Side-chain replacements in a minibinder against a molybdopterin synthase subunit

A binder at this site must cover exposed aromatic and aliphatic side chains while accommodating the charged groups and open backbone around them. The target is the molybdopterin synthase sulfur carrier subunit from Pseudomonadota, and the binder is a helical protein of 67 residues. All complexes are modeled, and all binding outcomes are predicted from them rather than measured.

Target sequence: MSKELTVRYFAMFRENAGKTEERVTTSAATAADLFRELHDRHGSAEPLAHCKVAINDEMASWDSVLTDGDTVLLFPPVAGG

Starting binder: MTKKLRLALQLAQMVANDPGPPTESFLTDMENFLRNAGRGVSPEDREKVDATLRKLFVVRQALKAMQ

Predicted structure:
């Protein structure tokens, strides 16, 4: 269940996290679960529906299943993000 | 073309075509991502990268004019 991911943050998410990327150990099953976990940690409240996610250099859905070793990119809304 | 370059072009086009102005930090991160993804690519792909960077430059100039 537990897996290790590389998470990269864009723009506002990078500013909130204080880093461009981090290695995250998590039991999150989907990108949406990971997003919520990271937002609790970094204190952001951006609606998931207004953001985008990419996994292993491909645009992905929030329902995408996470696999050990995945690289996840998180993009806030373009405007105001 | 690589998956990374395809992603970078797709995201950069979204930024360039968005009706709301991006933040300067979003624009900078997007430019860097695209430049990194576009290193060592074919001449055909280089043209796509350059065209997209020109669009982002126009967006950046418009952002500066609003200051």
């Amino acid at each position: 269940m537990s897996k290790e991911l590389t998470v990269r943050y864009f723009a506002m998410f990078r500013e909130n996290a204080g880093k461009t990327e981090e290695r995250v150990t998590t039991s999150a099953a989907t990108a949406a679960d990971l997003f919520r976990e990271l937002h609790d940690r970094h204190g952001s409240a951006e609606p998931l529906a207004h953001c985008k996610v990419a996994i292993n250099d491909e645009m992905a859905s929030w329902d995408s299943v996470l696999t050990d070793g995945d690289t996840v990119l998180l993009f806030p809304p373009v405007a105001g993000g | 073309m690589t998956k990374k370059l395809r992603l970078a072009l797709q995201l950069a086009q979204m930024v360039a075509n968005d009706p709301g102005p991006p933040t300067e930090s979003f624009l900078t991160d997007m430019e860097n991502f695209l430049r990194n993804a576009g290193r060592g690519v074919s001449p055909e792909d280089r043209e796509k990268v350059d065209a997209t960077l020109r669009k982002l430059f126009v967006v950046r100039q418009a952002l500066k004019a609003m200051q």

Initially, binder helix 1 lies against target K52, A54, D57 to M59, F75 and V78. A loop leads to helix 2, which covers the region around target F10. Each design is built from the incumbent, the best binder so far, and its replacements are kept only if it takes that place.

The first design carries Q10->I, V15->E and P21->S, which are predicted to leave it binding less tightly. Binder I10 makes no steady contact, E15 still rests on target V78, and S21 gains a backbone hydrogen bond to target A79. Binder D18 loses its packing on target V78, and a carboxylate against that nonpolar residue may also be costly.

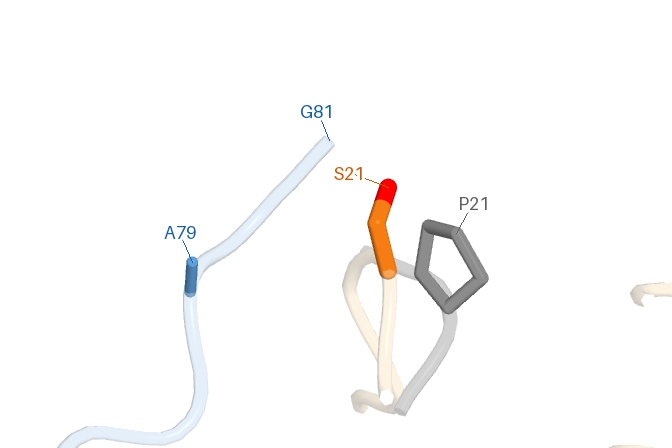
P21->S near target A79 and G81, with the old side chain gray, the new one orange and target residues blue. These views use one predicted model apiece and draw its polar contacts as dashes; the text goes by what most predictions agree on, which may be fewer bonds.

The L11->R, D29->M form is expected to grip far less tightly. It cannot be placed reliably, but the old contacts suggest why: binder L11 covers nonpolar target M59 and F75, poor surroundings for arginine, and methionine cannot reproduce the salt bridge from binder D29 to target R14.

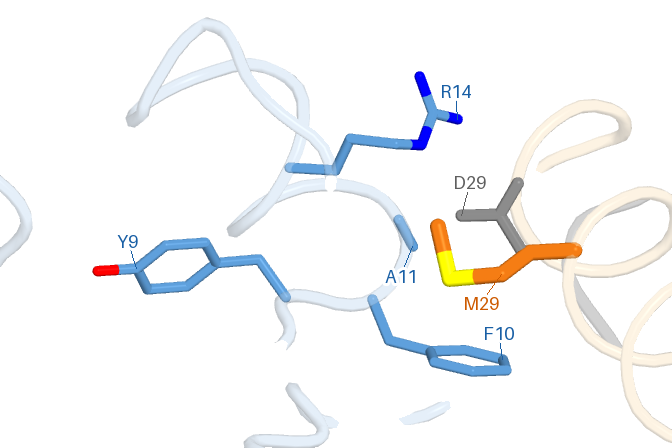
D29->M, laid onto the earlier pose, near target F10, A11 and R14.

Assessed with G20->Y and P21->Y, the binder performs like the incumbent in the prediction. Both loop tyrosines only graze target A79, so the rings add little to the marginal contacts of the residues they replace.

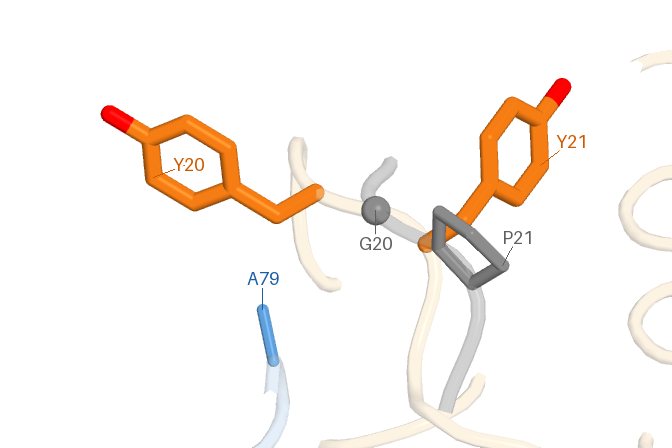
G20->Y and P21->Y beside target A79.

Predicted binding after F26->V, D29->R and M30->E is far worse than the incumbent's, and no dependable complex emerges. All three original helix 2 residues touch target F10. Plausibly, valine covers too little, glutamate brings charge against the ring, and arginine repels target R14, although these effects cannot be separated.

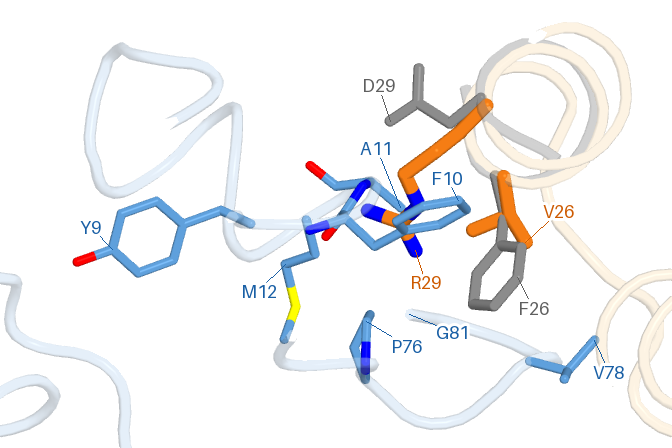
F26->V and D29->R, laid onto the earlier pose, near target F10, A11, P76 and V78.

As a result of L11->V and G20->R, much predicted affinity is gained. Binder V11 keeps target F75 but releases M59, while R20 packs against target A79, which glycine only brushes. Binder F26 and D29 lose some contact with target F10. A compact helix residue and a longer loop residue may seat the binder better, but neither is tested alone. This design becomes the incumbent.

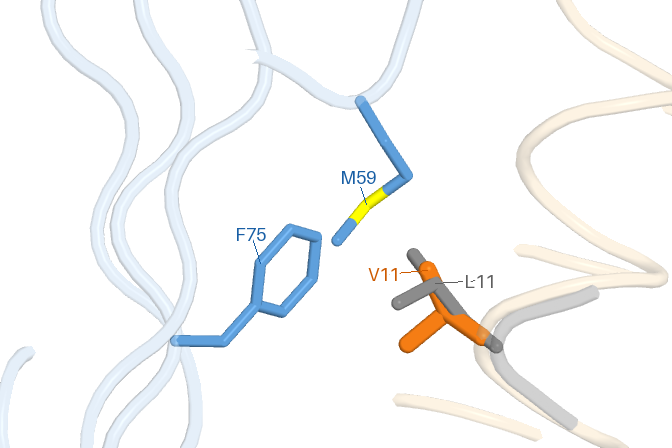
L11->V beside target M59 and F75.

A16->I in helix 1 and E47->R in helix 3 are predicted to leave the binder bound more tightly. Neither position steadily touches the target before or after, so the effect appears indirect. Binder T23 gains a backbone hydrogen bond to target V78, and binder S25 and F26 settle on target A11 and F10, respectively, although the bond from binder S25 to target E15 is among the contacts lost. Both replacements are kept.

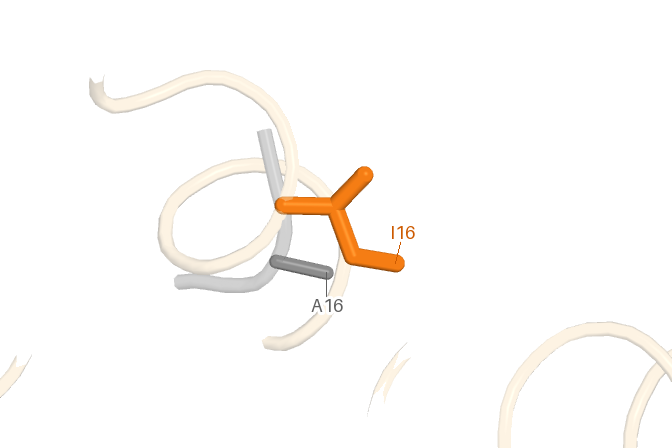
A16->I, with no target residue close enough to be drawn.

The K4->Y, P22->M form grips far less tightly in the model. Binder Y4 still meets target D57, and M22 packs on target V78, but binder T23 loses its backbone bond to that valine. A disturbed loop or the loss of positive charge beside target D57 could be responsible.

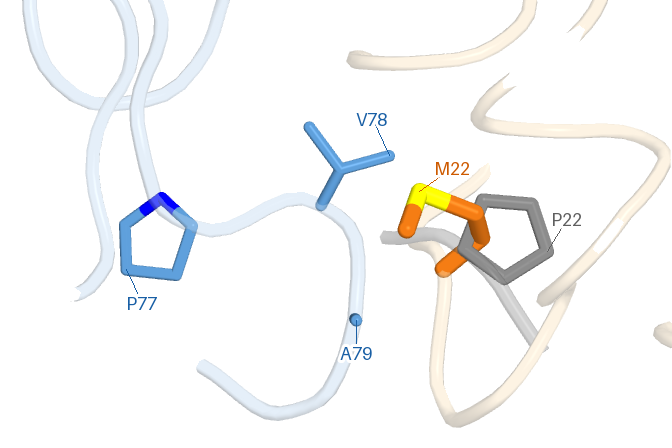
P22->M near target P77, V78 and A79.

Assessed with P22->W and D29->Y, the binder is predicted to underperform the incumbent by a wide margin. Its placement is uncertain. Tyrosine removes the charge that pairs with target R14, and losing proline may loosen the binder loop beside target V78.

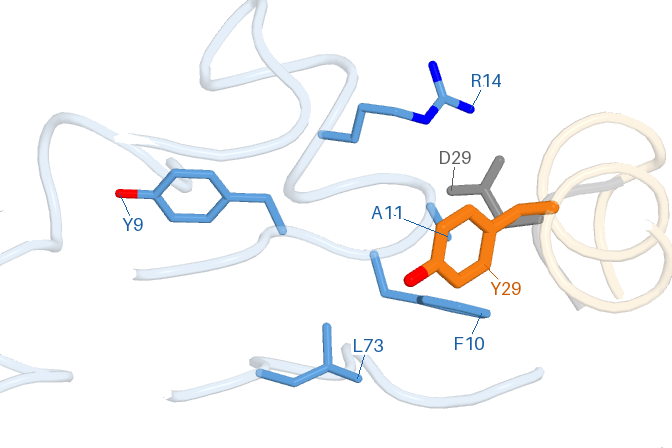
D29->Y, laid onto the earlier pose, near target F10, A11 and R14.

Computed binding after T23->I and D29->E is far worse than the incumbent's. Binder E29 preserves the aspartate's contacts with target F10, A11 and R14. Binder I23 lies against target A79 and G80 but gives up the backbone bond to V78. This points toward the loop, though the longer acid may also carry a cost.

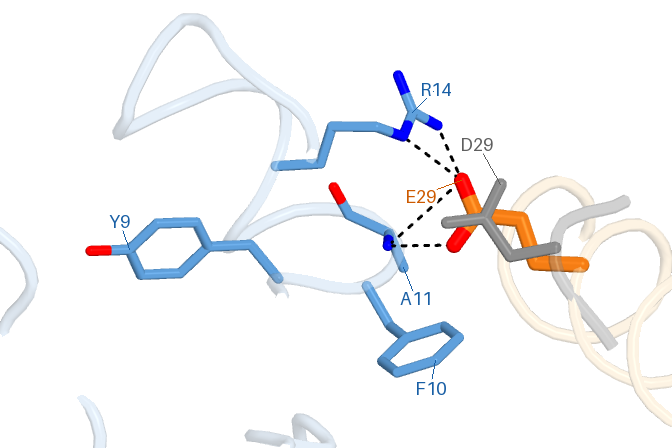
D29->E near target F10, A11 and R14.

As a result of D18->M, R20->Q and S25->M, predicted affinity is lost. Binder M18 packs against target V78, and M25 against target A11 and E15. These contacts apparently cannot compensate as binder Q20 leaves target A79 and binder T23 loses its backbone bond to target V78.

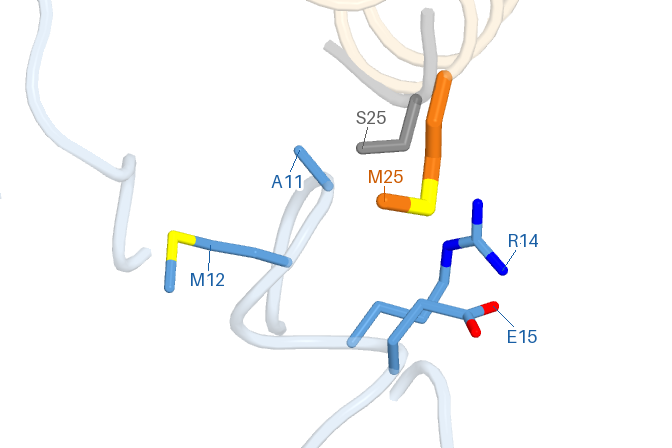
S25->M near target A11, M12, R14 and E15.

M14->L, T23->S and M30->S are expected to leave the binder bound more tightly. Binder L14 retains target K52 but releases M59 and V78, while S30, like the methionine, only skims target F10. Binder S23 keeps the backbone bond to target V78, and binder S23 and S25 both now hydrogen-bond to the backbone of target G81. Securing this terminal residue may explain the gain. All three replacements pass into the new incumbent.

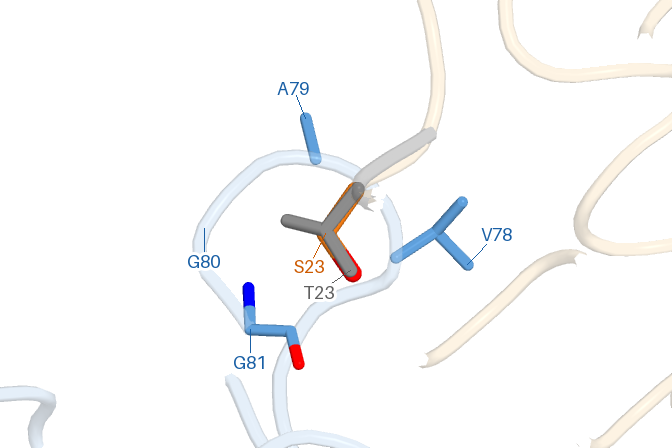
T23->S beside target V78, A79, G80 and G81.

The K4->R, S30->T form is predicted to grip about as tightly as the incumbent. Binder R4 stays against target D57 without the lysine's salt bridge, suggesting that this bridge is dispensable. Binder T30 remains at the margin of target F10.

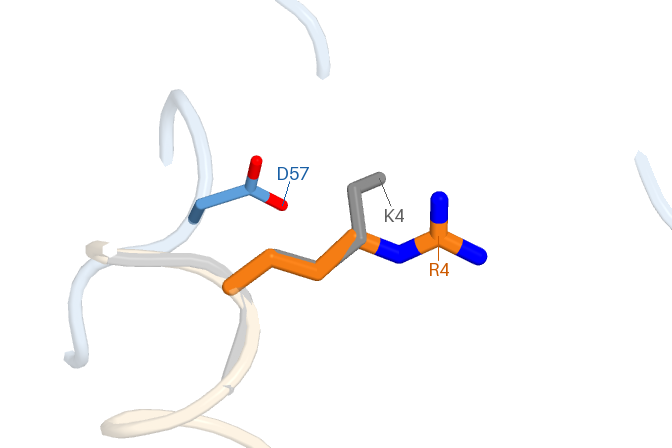
K4->R beside target D57.

Assessed with L14->P and D29->F, the binder falls far short of the incumbent in the prediction, with no trustworthy arrangement. Proline probably disrupts helix 1 where leucine meets target K52, and phenylalanine can replace neither the aspartate's hydrogen bond to target A11 nor its salt bridge.

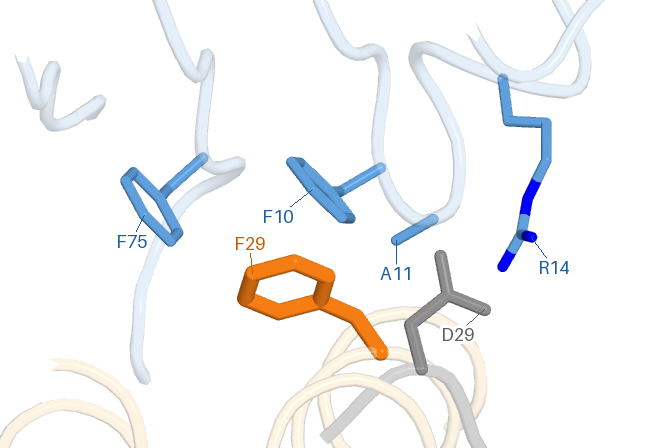
D29->F near target F10, A11, R14 and F75.

Modeled binding after L7->R and P22->V is far worse than the incumbent's, and the new contacts cannot be assigned. Binder L7 fits against target A54, D57 and M59, where a long, charged side chain may be hard to bury. Removing the loop proline could contribute.

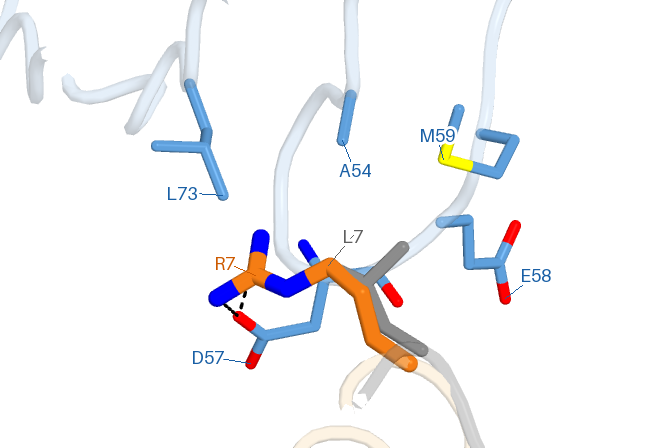
L7->R near target A54, D57 and M59.

As a result of V15->S and P22->W, much predicted affinity is lost. Both original residues touch target V78 only lightly; tryptophan does likewise, and serine makes no steady contact. However, binder S23 and S25 lose their bonds to target G81, and binder F26 leaves target P77, suggesting that these peripheral positions help to place their neighbors.

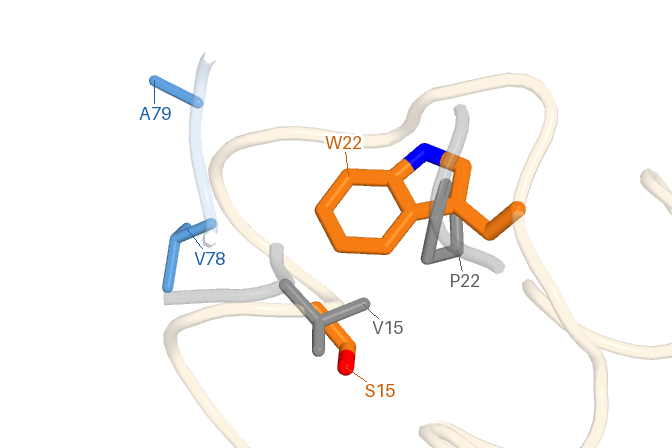
V15->S and P22->W near target V78 and A79.

K3->R and K4->H are predicted to leave the binder bound about as tightly as before. Binder R3 preserves the salt bridge to target E58, and binder H4 exchanges the salt bridge to target D57 for a hydrogen bond. This acidic edge seems to accept several polar partners.

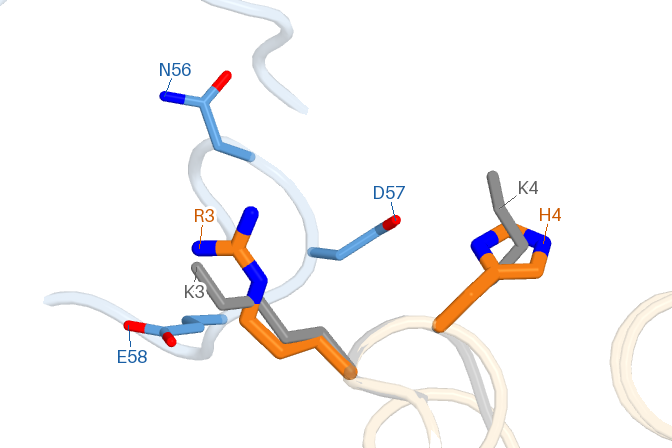
K3->R and K4->H near target N56, D57 and E58.

The K4->R, F26->I form is expected to grip less tightly. Binder I26 reaches target G81 but misses F75 and P77, which the ring covers, and binder S23 loses its bond to target G81. Binder R4 lies near the like charge of target R8, but its earlier tolerance makes the missing ring the likelier cause.

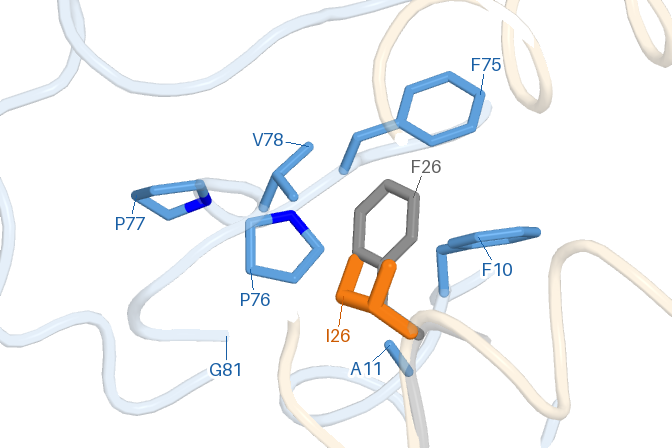
F26->I among target F10, A11, F75 to V78, and G81.

Assessed with S25->R, S30->Q and F33->R, the binder is predicted to underperform the incumbent severely. No reliable complex results. Arginine at binder position 25 may crowd the target backbone at M12 and G81, where serine bonds, while arginine at 33 removes an aromatic partner of target F10. The role of binder Q30 is unclear.

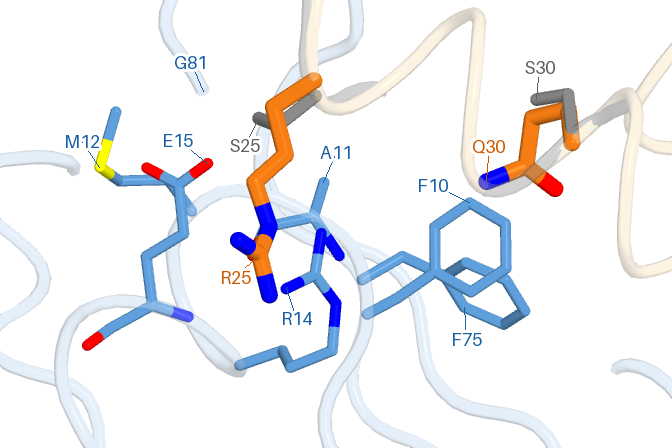
S25->R and S30->Q, laid onto the earlier pose, near target F10, M12, R14 and G81.

Predicted binding after L7->N and Q10->S is worse than the incumbent's. Binder N7 keeps target D57 but loses A54 and M59, whereas binder position 10 remains in glancing contact with target M59. Lost nonpolar packing is the likely explanation.

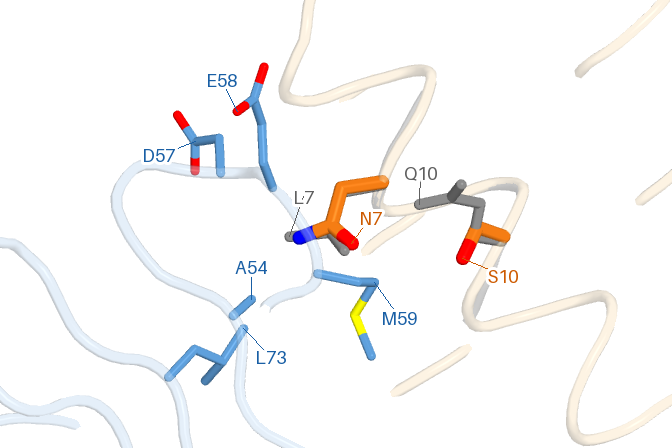
L7->N and Q10->S near target A54, D57 and M59.

The best design overall combines L11->V, M14->L, A16->I, G20->R, T23->S, M30->S and E47->R, and is predicted to bind far better than the start.

Final binder: MTKKLRLALQVAQLVINDPRPPSESFLTDSENFLRNAGRGVSPEDRRKVDATLRKLFVVRQALKAMQ

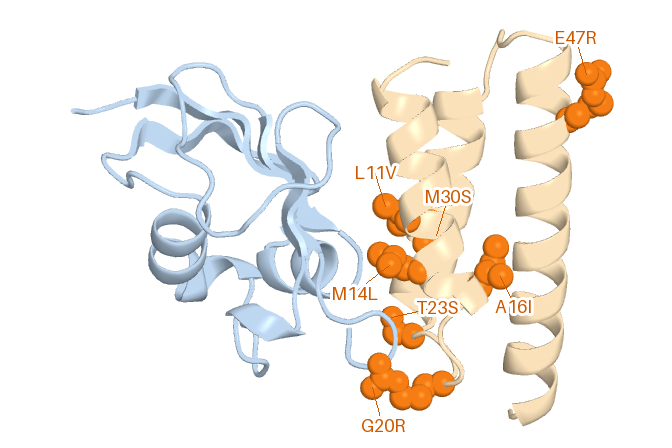
The final complex, with the target pale blue, the binder pale orange and side chains that differ from the start as orange spheres.

Because replacements come in groups, preferences at single positions are inferences. The predictions favor a nonpolar center: binder L7 against target A54 and M59, a compact V11 against target F10 and F75, and aromatic F26 and F33 around target F10, with F26 extending over target F75 to V78. Beside it, they favor binder D29, which bonds to the target A11 backbone and pairs with target R14. Every design that replaces this aspartate fares far worse, even with glutamate.

Along the target's tail, the predictions favor small hydroxyl side chains at binder positions 23 and 25 to engage target G81, a backbone bond to target V78, and binder R20 against target A79, with binder P22 retained. At the other edge, they accept lysine or arginine facing target E58, and those or histidine facing target D57. They argue against charged or polar replacements in the nonpolar center, proline within helix 1, and added bulk at binder positions 22, 23 and 25.